Reworking a minibinder against a DUF3820 family protein

At the middle of this site lies a methionine, a long, flexible, greasy side chain on a target helix, with small residues and a threonine along the same helix and a glutamate a little further on. Around it are other oily side chains, and at one edge a pair of lysines. The target is a DUF3820 family protein from Bacteroidota, and the sequence shown may be only one domain of it. Structures and binding verdicts alike were computed here; nothing was measured.

Target sequence: MCPEILQQIITTPMPYGKYKGVMISDLPVYYLDWFSAQGFPKGKLGMLLATVFEIKTNGLQEIIDNLKQMFKDSSPL

Starting binder, 74 residues: DDDEVVVALIAEVLRAIFSYAKGKGNRKKVKKLIKRVKKKLKDISGDDNEDLVEQAEDLVESLFELVEKMVKKN

Predicted complex (target, then binder):
Amino acid sequence: MCPEILQQIITTPMPYGKYKGVMISDLPVYYLDWFSAQGFPKGKLGMLLATVFEIKTNGLQEIIDNLKQMFKDSSPL
Amino acid sequence: DDDEVVVALIAEVLRAIFSYAKGKGNRKKVKKLIKRVKKKLKDISGDDNEDLVEQAEDLVESLFELVEKMVKKN
């Protein structure tokens, strides 16, 4: 069972911009780095984007992969 | 303004959690940092950001729990 906030890392689409509709966990590091330099958006979106940025810049993509697997395992099909 | 502080606090904790995930941390130090950051988050919590603060607390706790399981599994 994956906590809702962790599931949102992999299920939240970017609501605007060049990568609108792409899950924020799939955003390229250079795009996330742009946000880190400009300031992340306010609210939950900004918090989740910063989290993805830290994961990827620490070389810990396996965390995202693990979340995707946990979400997949909770699906009945 | 306060959103920037929340993001900065989370980044600090995430770096500690991820250092632990890479075998470079002390579990007790990470737990102490999480407690300090949760206290700071509560100090800045107000009516206009209490949902964000709660989500931030949930995020760091849940992510650390996930990382602990990953480390202990291997």
């Amino acid at each position: 069972m994956c906590p809702e906030i962790l599931q949102q890392i992999i299920t939240t689409p970017m609501p605007y911009g060049k990568y609108k509709g792409v899950m924020i966990s799939d955003l390229p590091v250079y795009y996330l780095d742009w946000f880190s330099a400009q300031g992340f958006p306010k609210g939950k979106l900004g918090m989740l984007l910063a989290t993805v940025f830290e994961i990827k810049t620490n070389g810990l993509q396996e965390i995202i992969d693990n979340l995707k697997q946990m979400f997949k395992d909770s699906s009945p099909l | 303004d306060d959103d920037e502080v929340v993001v900065a606090l989370i980044a600090e904790v995430l770096r500690a959690i991820f250092s632990y995930a890479k075998g470079k941390g002390n579990r007790k130090k990470v737990k102490k940092l999480i407690k300090r950051v949760k206290k700071k988050l509560k100090d800045i919590s107000g009516d206009d950001n209490e949902d964000l603060v709660e989500q931030a607390e949930d995020l760091v706790e849940s992510l650390f729990e996930l990382v602990e399981k990953m480390v202990k599994k291997n």

The methionine is Met47 of the target. The binder covered it with two helices, the first and the third. From the first, Ile10 sat on Met47, Leu14 on Thr51 and Glu54, and Phe18 in a pocket lined by Glu54, Ile55, Asn58, Leu60 and Ile63, while Arg15 formed a salt bridge with Glu54. From the third, Leu52 and Leu59 reached Met47 from the other side, and Leu63 and Leu66 lay against Leu6 and Leu67. This starting design was the first reference.

The first mutation was glutamine 55 to glutamate, on the binder's third helix, where the glutamine rested on the target's Lys44. For this variant, binding to the target probably persisted unchanged, and the reference stayed as it was. The glutamate kept the contact and added a salt bridge with Lys44. Opposite charges suit each other, but at the rim of an interface the gain may be largely offset by the cost of stripping water from both partners.

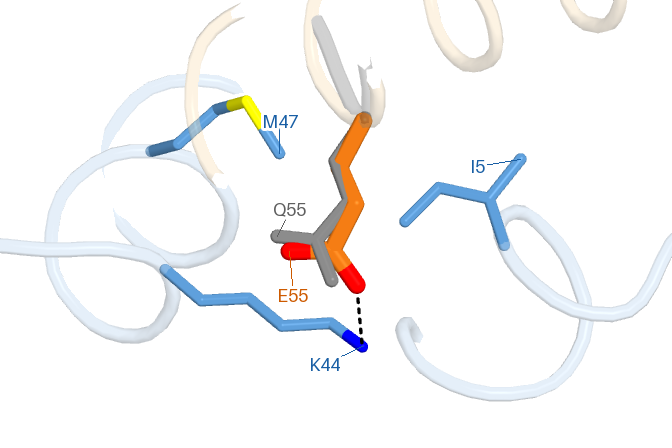
Glutamine 55 (gray) to glutamate (orange) on the binder, with the target's Ile5, Lys44 and Met47 in blue. Here and below, any dashes link polar atoms that lie close in one sampled model; only those that persist from model to model count as bonds in the text.

Next came leucine 59 to isoleucine, also on the third helix. The leucine touched Ile5, Met47 and Thr51 of the target, close to the middle of the site. With isoleucine there, the predicted hold of the binder on the target loosened, and the reference was kept. The new side chain still met Ile5 and Met47 but no longer Thr51, and the hydrogen bond from the binder's Lys22 to Asn58 was also gone. The two side chains are equally large and equally greasy, so the difference probably lies in their shape.

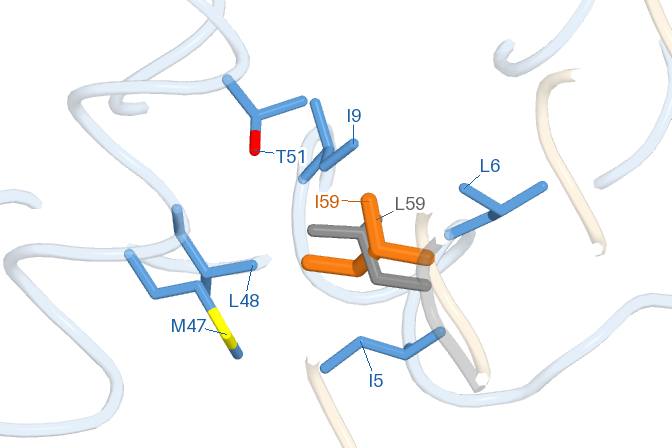
Leucine 59 to isoleucine on the binder, with the target's Ile5, Leu6, Ile9, Met47, Leu48 and Thr51.

In the following design, valine 7 was changed to isoleucine. This residue sits early in the first helix, and the valine only grazed the target's Phe40, Met47 and Ala50. The mutation appeared to improve binding to the target, by prediction, and the isoleucine variant became the reference. Ile7 now lay firmly against Phe40, Gly46 and Met47. The likely reason is size: a slightly larger greasy side chain filled space that valine had left loose.

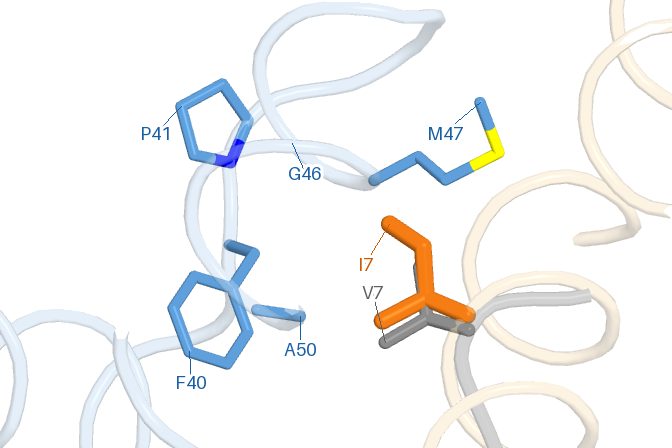
Valine 7 to isoleucine on the binder, with the target's Phe40, Pro41, Gly46, Met47 and Ala50.

Two mutations were then made together: lysine 22 to arginine, at the far end of the first helix, and leucine 66 to serine, on the third. Lys22 had hydrogen-bonded to the target's Asn58 and touched Leu60, while Leu66 had covered Leu6 and Leu67. The pair in the binder was expected to lower affinity for the target by a large margin, so the reference stood. Arg22 kept a hydrogen bond, now to the backbone of Asn58, but Ser66 scarcely reached Leu6. Losing a greasy side chain over greasy neighbors may well have hurt, though the pairing leaves each mutation's share unknown.

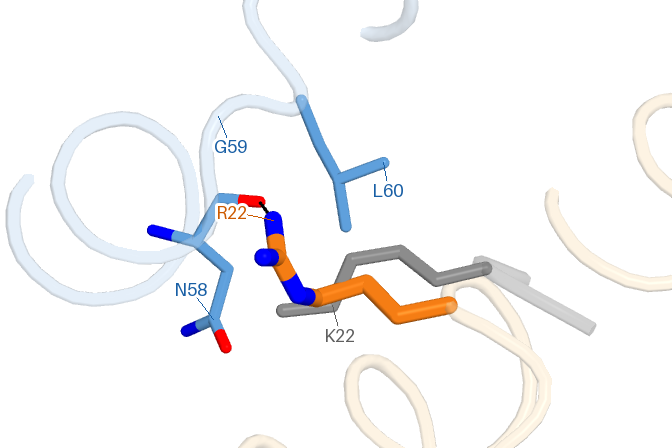
Lysine 22 to arginine on the binder, with the target's Asn58, Gly59 and Leu60.

Leucine 63 to arginine followed, on the third helix, where the leucine rested on the target's Leu6. What was modeled in this case appeared to impair binding to the target severely, and the reference was unchanged. The model could not place the arginine with any confidence, so there are no new contacts to describe. A long, charged side chain facing Leu6 and its oily surroundings is a plausible cause.

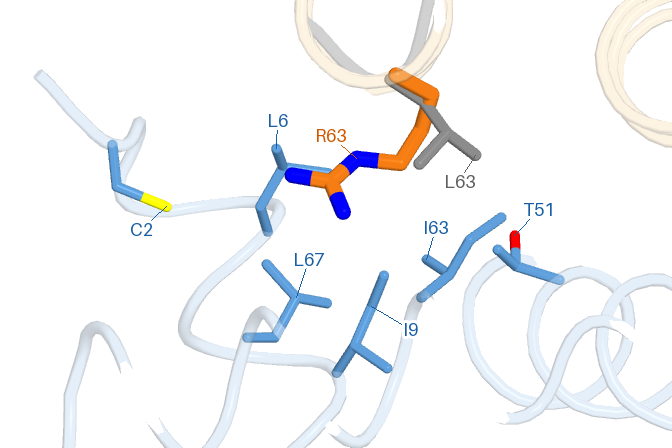
Leucine 63 to arginine on the binder, laid onto the earlier design's pose, with the target's Cys2, Leu6, Ile9, Thr51, Ile63 and Leu67.

At position 58, on the outer part of the third helix, aspartate was replaced by isoleucine. The aspartate had touched the target's Ile5. For the isoleucine variant, binding to the target probably persisted unchanged, and the reference remained. Ile58 touched Pro3 as well as Ile5, and Gln55 of the binder also moved onto Ile5, but Leu59 lost its contact with Thr51. The extra greasy contact may have been balanced by that loss.

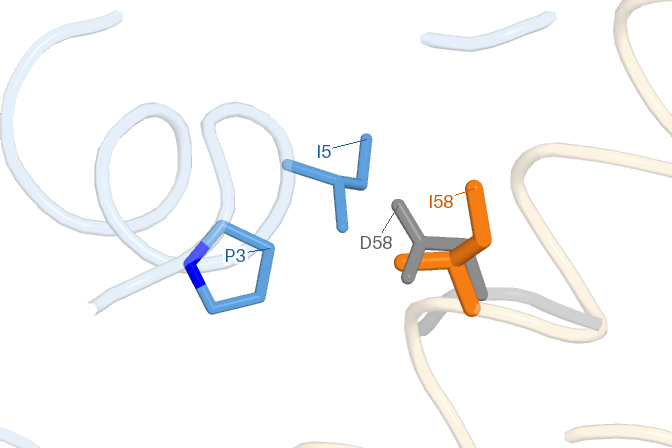
Aspartate 58 to isoleucine on the binder, with the target's Pro3 and Ile5.

Leucine 59 to isoleucine was then tried again, this time with Ile7 in place. The leucine still met the target's Ile5, Met47 and Thr51. With the mutation, the binder's hold on the target was again predicted to loosen, and the reference did not move. As before, Thr51 was lost while Ile5 and Met47 were kept. Yet the aspartate 58 variant had lost the same Thr51 contact without a penalty, so that loss alone does not explain the result; side-chain shape remains the better guess.

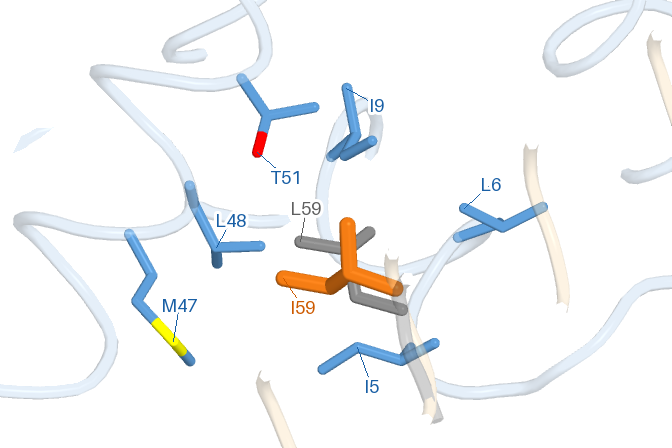
Leucine 59 to isoleucine on the binder carrying Ile7, with the target's Ile5, Leu6, Ile9, Met47, Leu48 and Thr51.

Serine 62 to aspartate came next, on the third helix, where the serine touched the target's Pro3 and Leu6. The mutation appeared to have no effect on predicted binding to the target, and the reference was retained. Asp62 touched the same two residues. It found no positively charged partner, so the new charge probably brought little benefit, and evidently little modeled harm.

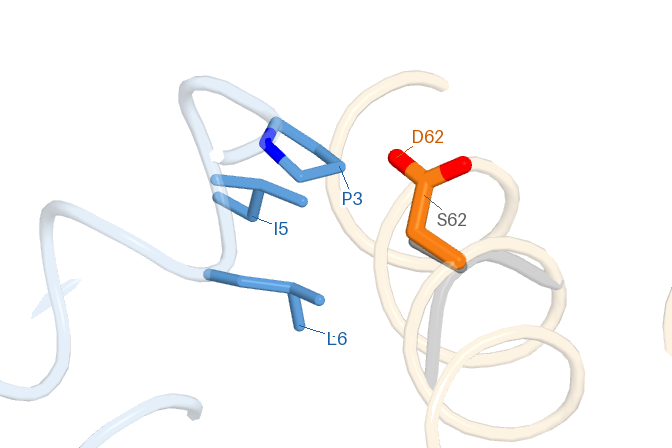
Serine 62 to aspartate on the binder, with the target's Pro3, Ile5 and Leu6.

Leucine 14 to lysine altered the middle of the first helix, where the leucine lay over the target's Thr51 and Glu54. The lysine in the binder was expected to leave affinity for the target intact, and the reference was kept. Lys14 held both contacts, and added a hydrogen bond to Thr51 and a salt bridge with Glu54. Elsewhere, Asp3 lost its contact with Lys42, and Ile7 lost Phe40 and Gly46. Attraction to the glutamate probably made up for the greasy surface given away.

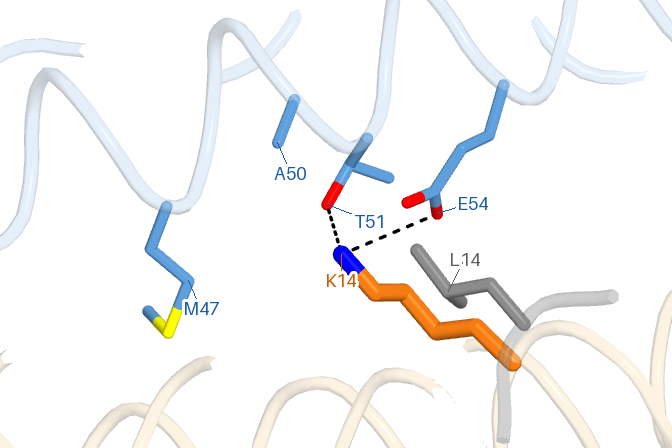
Leucine 14 to lysine on the binder, with the target's Met47, Ala50, Thr51 and Glu54.

Lysine 22 was changed again, now to phenylalanine and on its own. The lysine hydrogen-bonded to the target's Asn58 and touched Leu60. What was modeled in this case appeared to impair binding to the target, and the reference stayed. Phe22 still covered Leu60 but could not hydrogen-bond to Asn58, and Ile7 lost its contact with Met47. The missing polar partner for Asn58 is the likeliest reason.

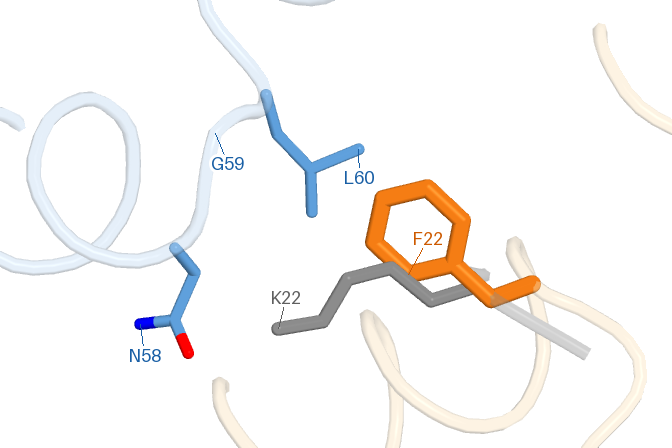
Lysine 22 to phenylalanine on the binder, with the target's Asn58, Gly59 and Leu60.

Leucine 52 to alanine trimmed the start of the third helix, where the leucine touched the target's Gly43 and Met47. For the alanine variant, binding to the target probably deteriorated, and the reference was unchanged. Ala52 hardly met Met47, and the hydrogen bond from Asp3 to the backbone of Gly43 disappeared. The smaller side chain probably left a gap beside the methionine.

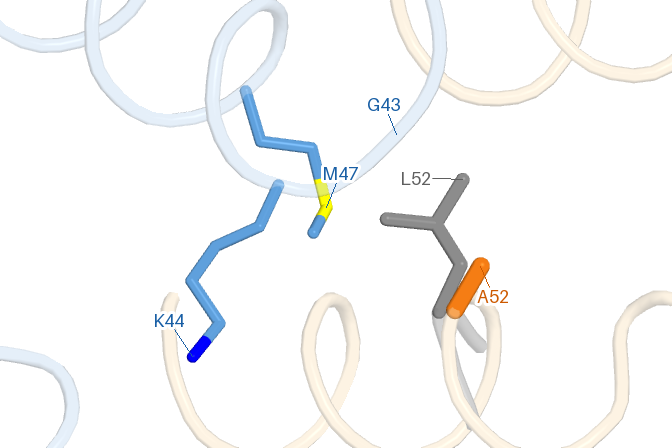
Leucine 52 to alanine on the binder, with the target's Gly43, Lys44 and Met47.

Another pair joined aspartate 3 to serine with phenylalanine 18 to tryptophan, both on the first helix. Asp3 had touched the target's Lys42 and hydrogen-bonded to the backbone of Gly43; Phe18 filled the pocket from Glu54 to Ile63. With both mutations, the binder's hold on the target was predicted to loosen, and the reference stood. Ser3 kept its contacts, and Trp18 kept all of its own while gaining a hydrogen bond to the backbone of Glu54. Lys22, however, lost both Asn58 and Leu60. Tryptophan's bulk may have displaced it, but the pair was not separated.

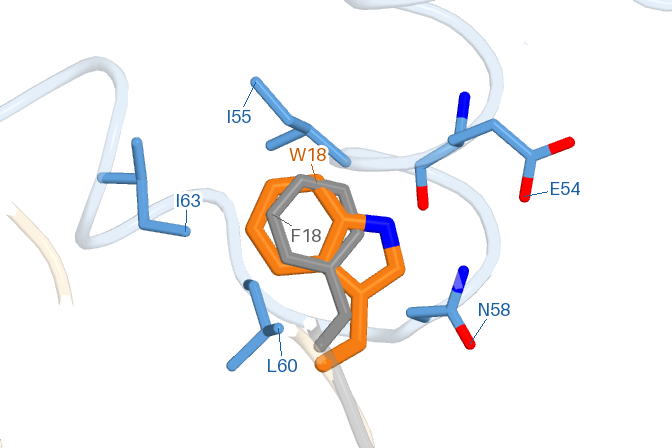
Phenylalanine 18 to tryptophan on the binder, with the target's Glu54, Ile55, Asn58, Leu60 and Ile63.

Phenylalanine 18 was next changed to glutamine, together with leucine 52 to methionine. The phenylalanine filled the same pocket as before, and Leu52 touched the target's Gly43 and Met47. The two mutations appeared to have no effect on predicted binding to the target, so the reference remained. Gln18 reached only Asn58 and Leu60, and Met52 only Gly43, while Val6, Ile7 and Leu14 picked up new contacts and Arg15 lost Glu54. The contacts do not explain so even a result, and one mutation may have masked the other.

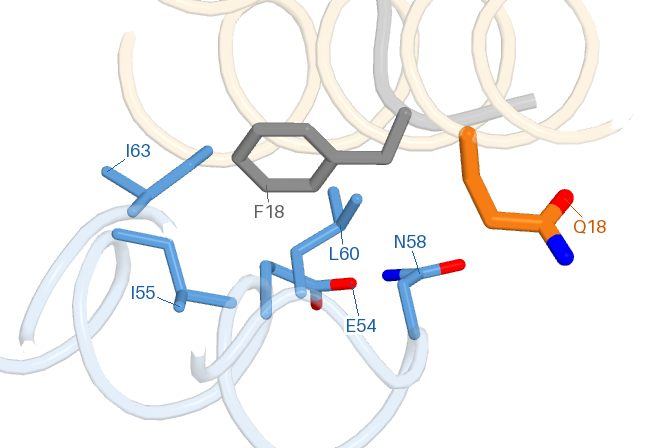
Phenylalanine 18 to glutamine on the binder, with the target's Glu54, Ile55, Asn58, Leu60 and Ile63.

Glutamine 55 to methionine returned to the residue over the target's Lys44. Methionine in the binder was expected to leave affinity for the target intact, and the reference was kept. Met55 touched Ile5 and Met47 as well as Lys44. The added greasy contact apparently counted for little at this edge, much as the glutamate's charge had.

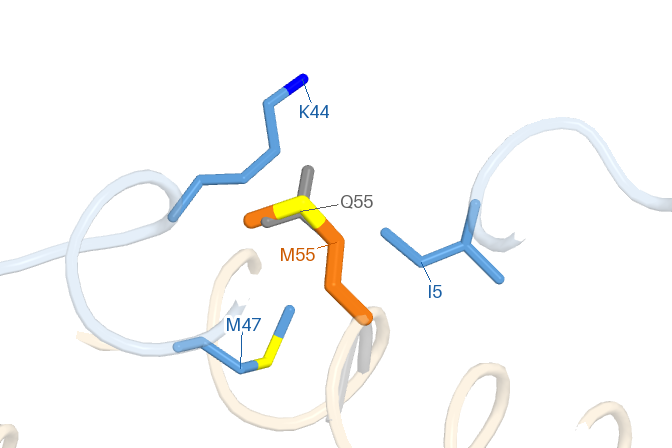
Glutamine 55 to methionine on the binder, with the target's Ile5, Lys44 and Met47.

Alanine 11 to glutamine, on the first helix, was combined with leucine 63 to methionine, on the third. Ala11 had only brushed the target's Glu54, and Leu63 rested on Leu6. What was modeled in this case appeared to enhance binding to the target, and the double variant became the reference. Gln11 lay on Ala50 and Glu54 and hydrogen-bonded to Glu54, while Met63 turned to Ile63. A longer polar side chain near the glutamate and a flexible greasy one among oily residues both make sense, but their shares cannot be told apart.

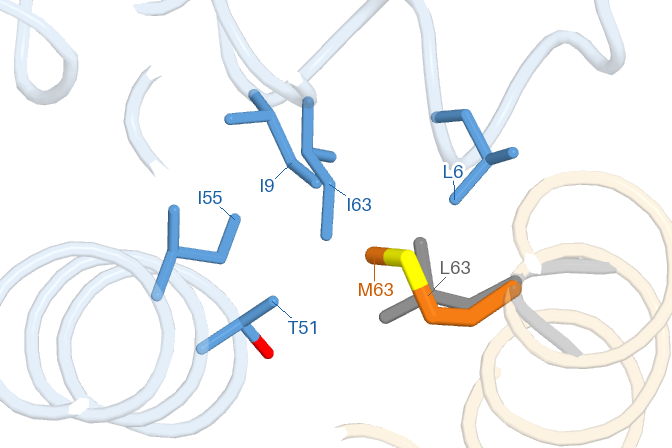
Leucine 63 to methionine on the binder, with the target's Leu6, Ile9, Thr51, Ile55 and Ile63.

Isoleucine 10 to histidine changed the first-helix residue resting on the target's Met47. For the histidine variant, binding to the target probably persisted unchanged, and the reference was not replaced. His10 stayed on Met47 and gained a hydrogen bond to Thr51, while Leu59 traded Met47 for Leu6. The new polar contact may have offset the lost greasy one.

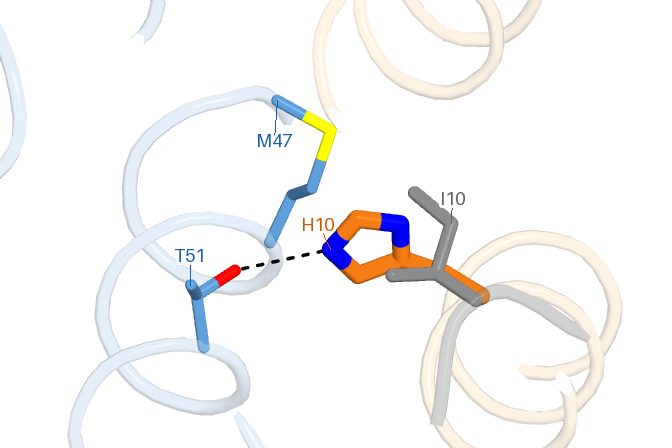
Isoleucine 10 to histidine on the binder, with the target's Met47 and Thr51.

The best design overall was therefore the one carrying isoleucine 7, glutamine 11 and methionine 63, predicted to bind better than the starting design.

Final binder: DDDEVVIALIQEVLRAIFSYAKGKGNRKKVKKLIKRVKKKLKDISGDDNEDLVEQAEDLVESMFELVEKMVKKN

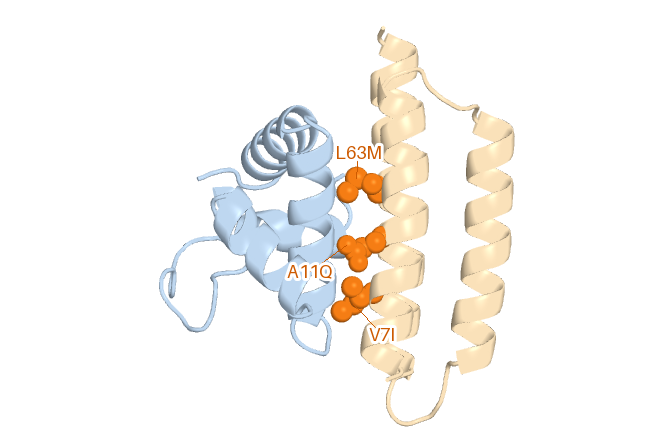
The whole final complex, target in pale blue and binder in pale orange, with the side chains that differ from the start as orange spheres.

What the predictions favor is a greasy center with polar contacts around it. Around the target's Met47, they favor isoleucine at binder position 7, leucine rather than isoleucine at 59, and a side chain longer than alanine at 52. Position 63, near Leu6 and Ile63, suits an uncharged, greasy side chain; arginine there is the clearest thing to avoid. Lysine at 22 is worth keeping for Asn58, since phenylalanine cannot replace its hydrogen bond. Glutamine at 11 is promising beside Glu54, though it was tested only alongside methionine 63. Leucine at 66 and phenylalanine at 18 look sensible, but their replacements were only tried in pairs, and glutamine at 18 came through one of these without a predicted loss. Positions 10, 14, 55, 58 and 62 tolerated the changes tried, which leaves room to adjust them for other reasons.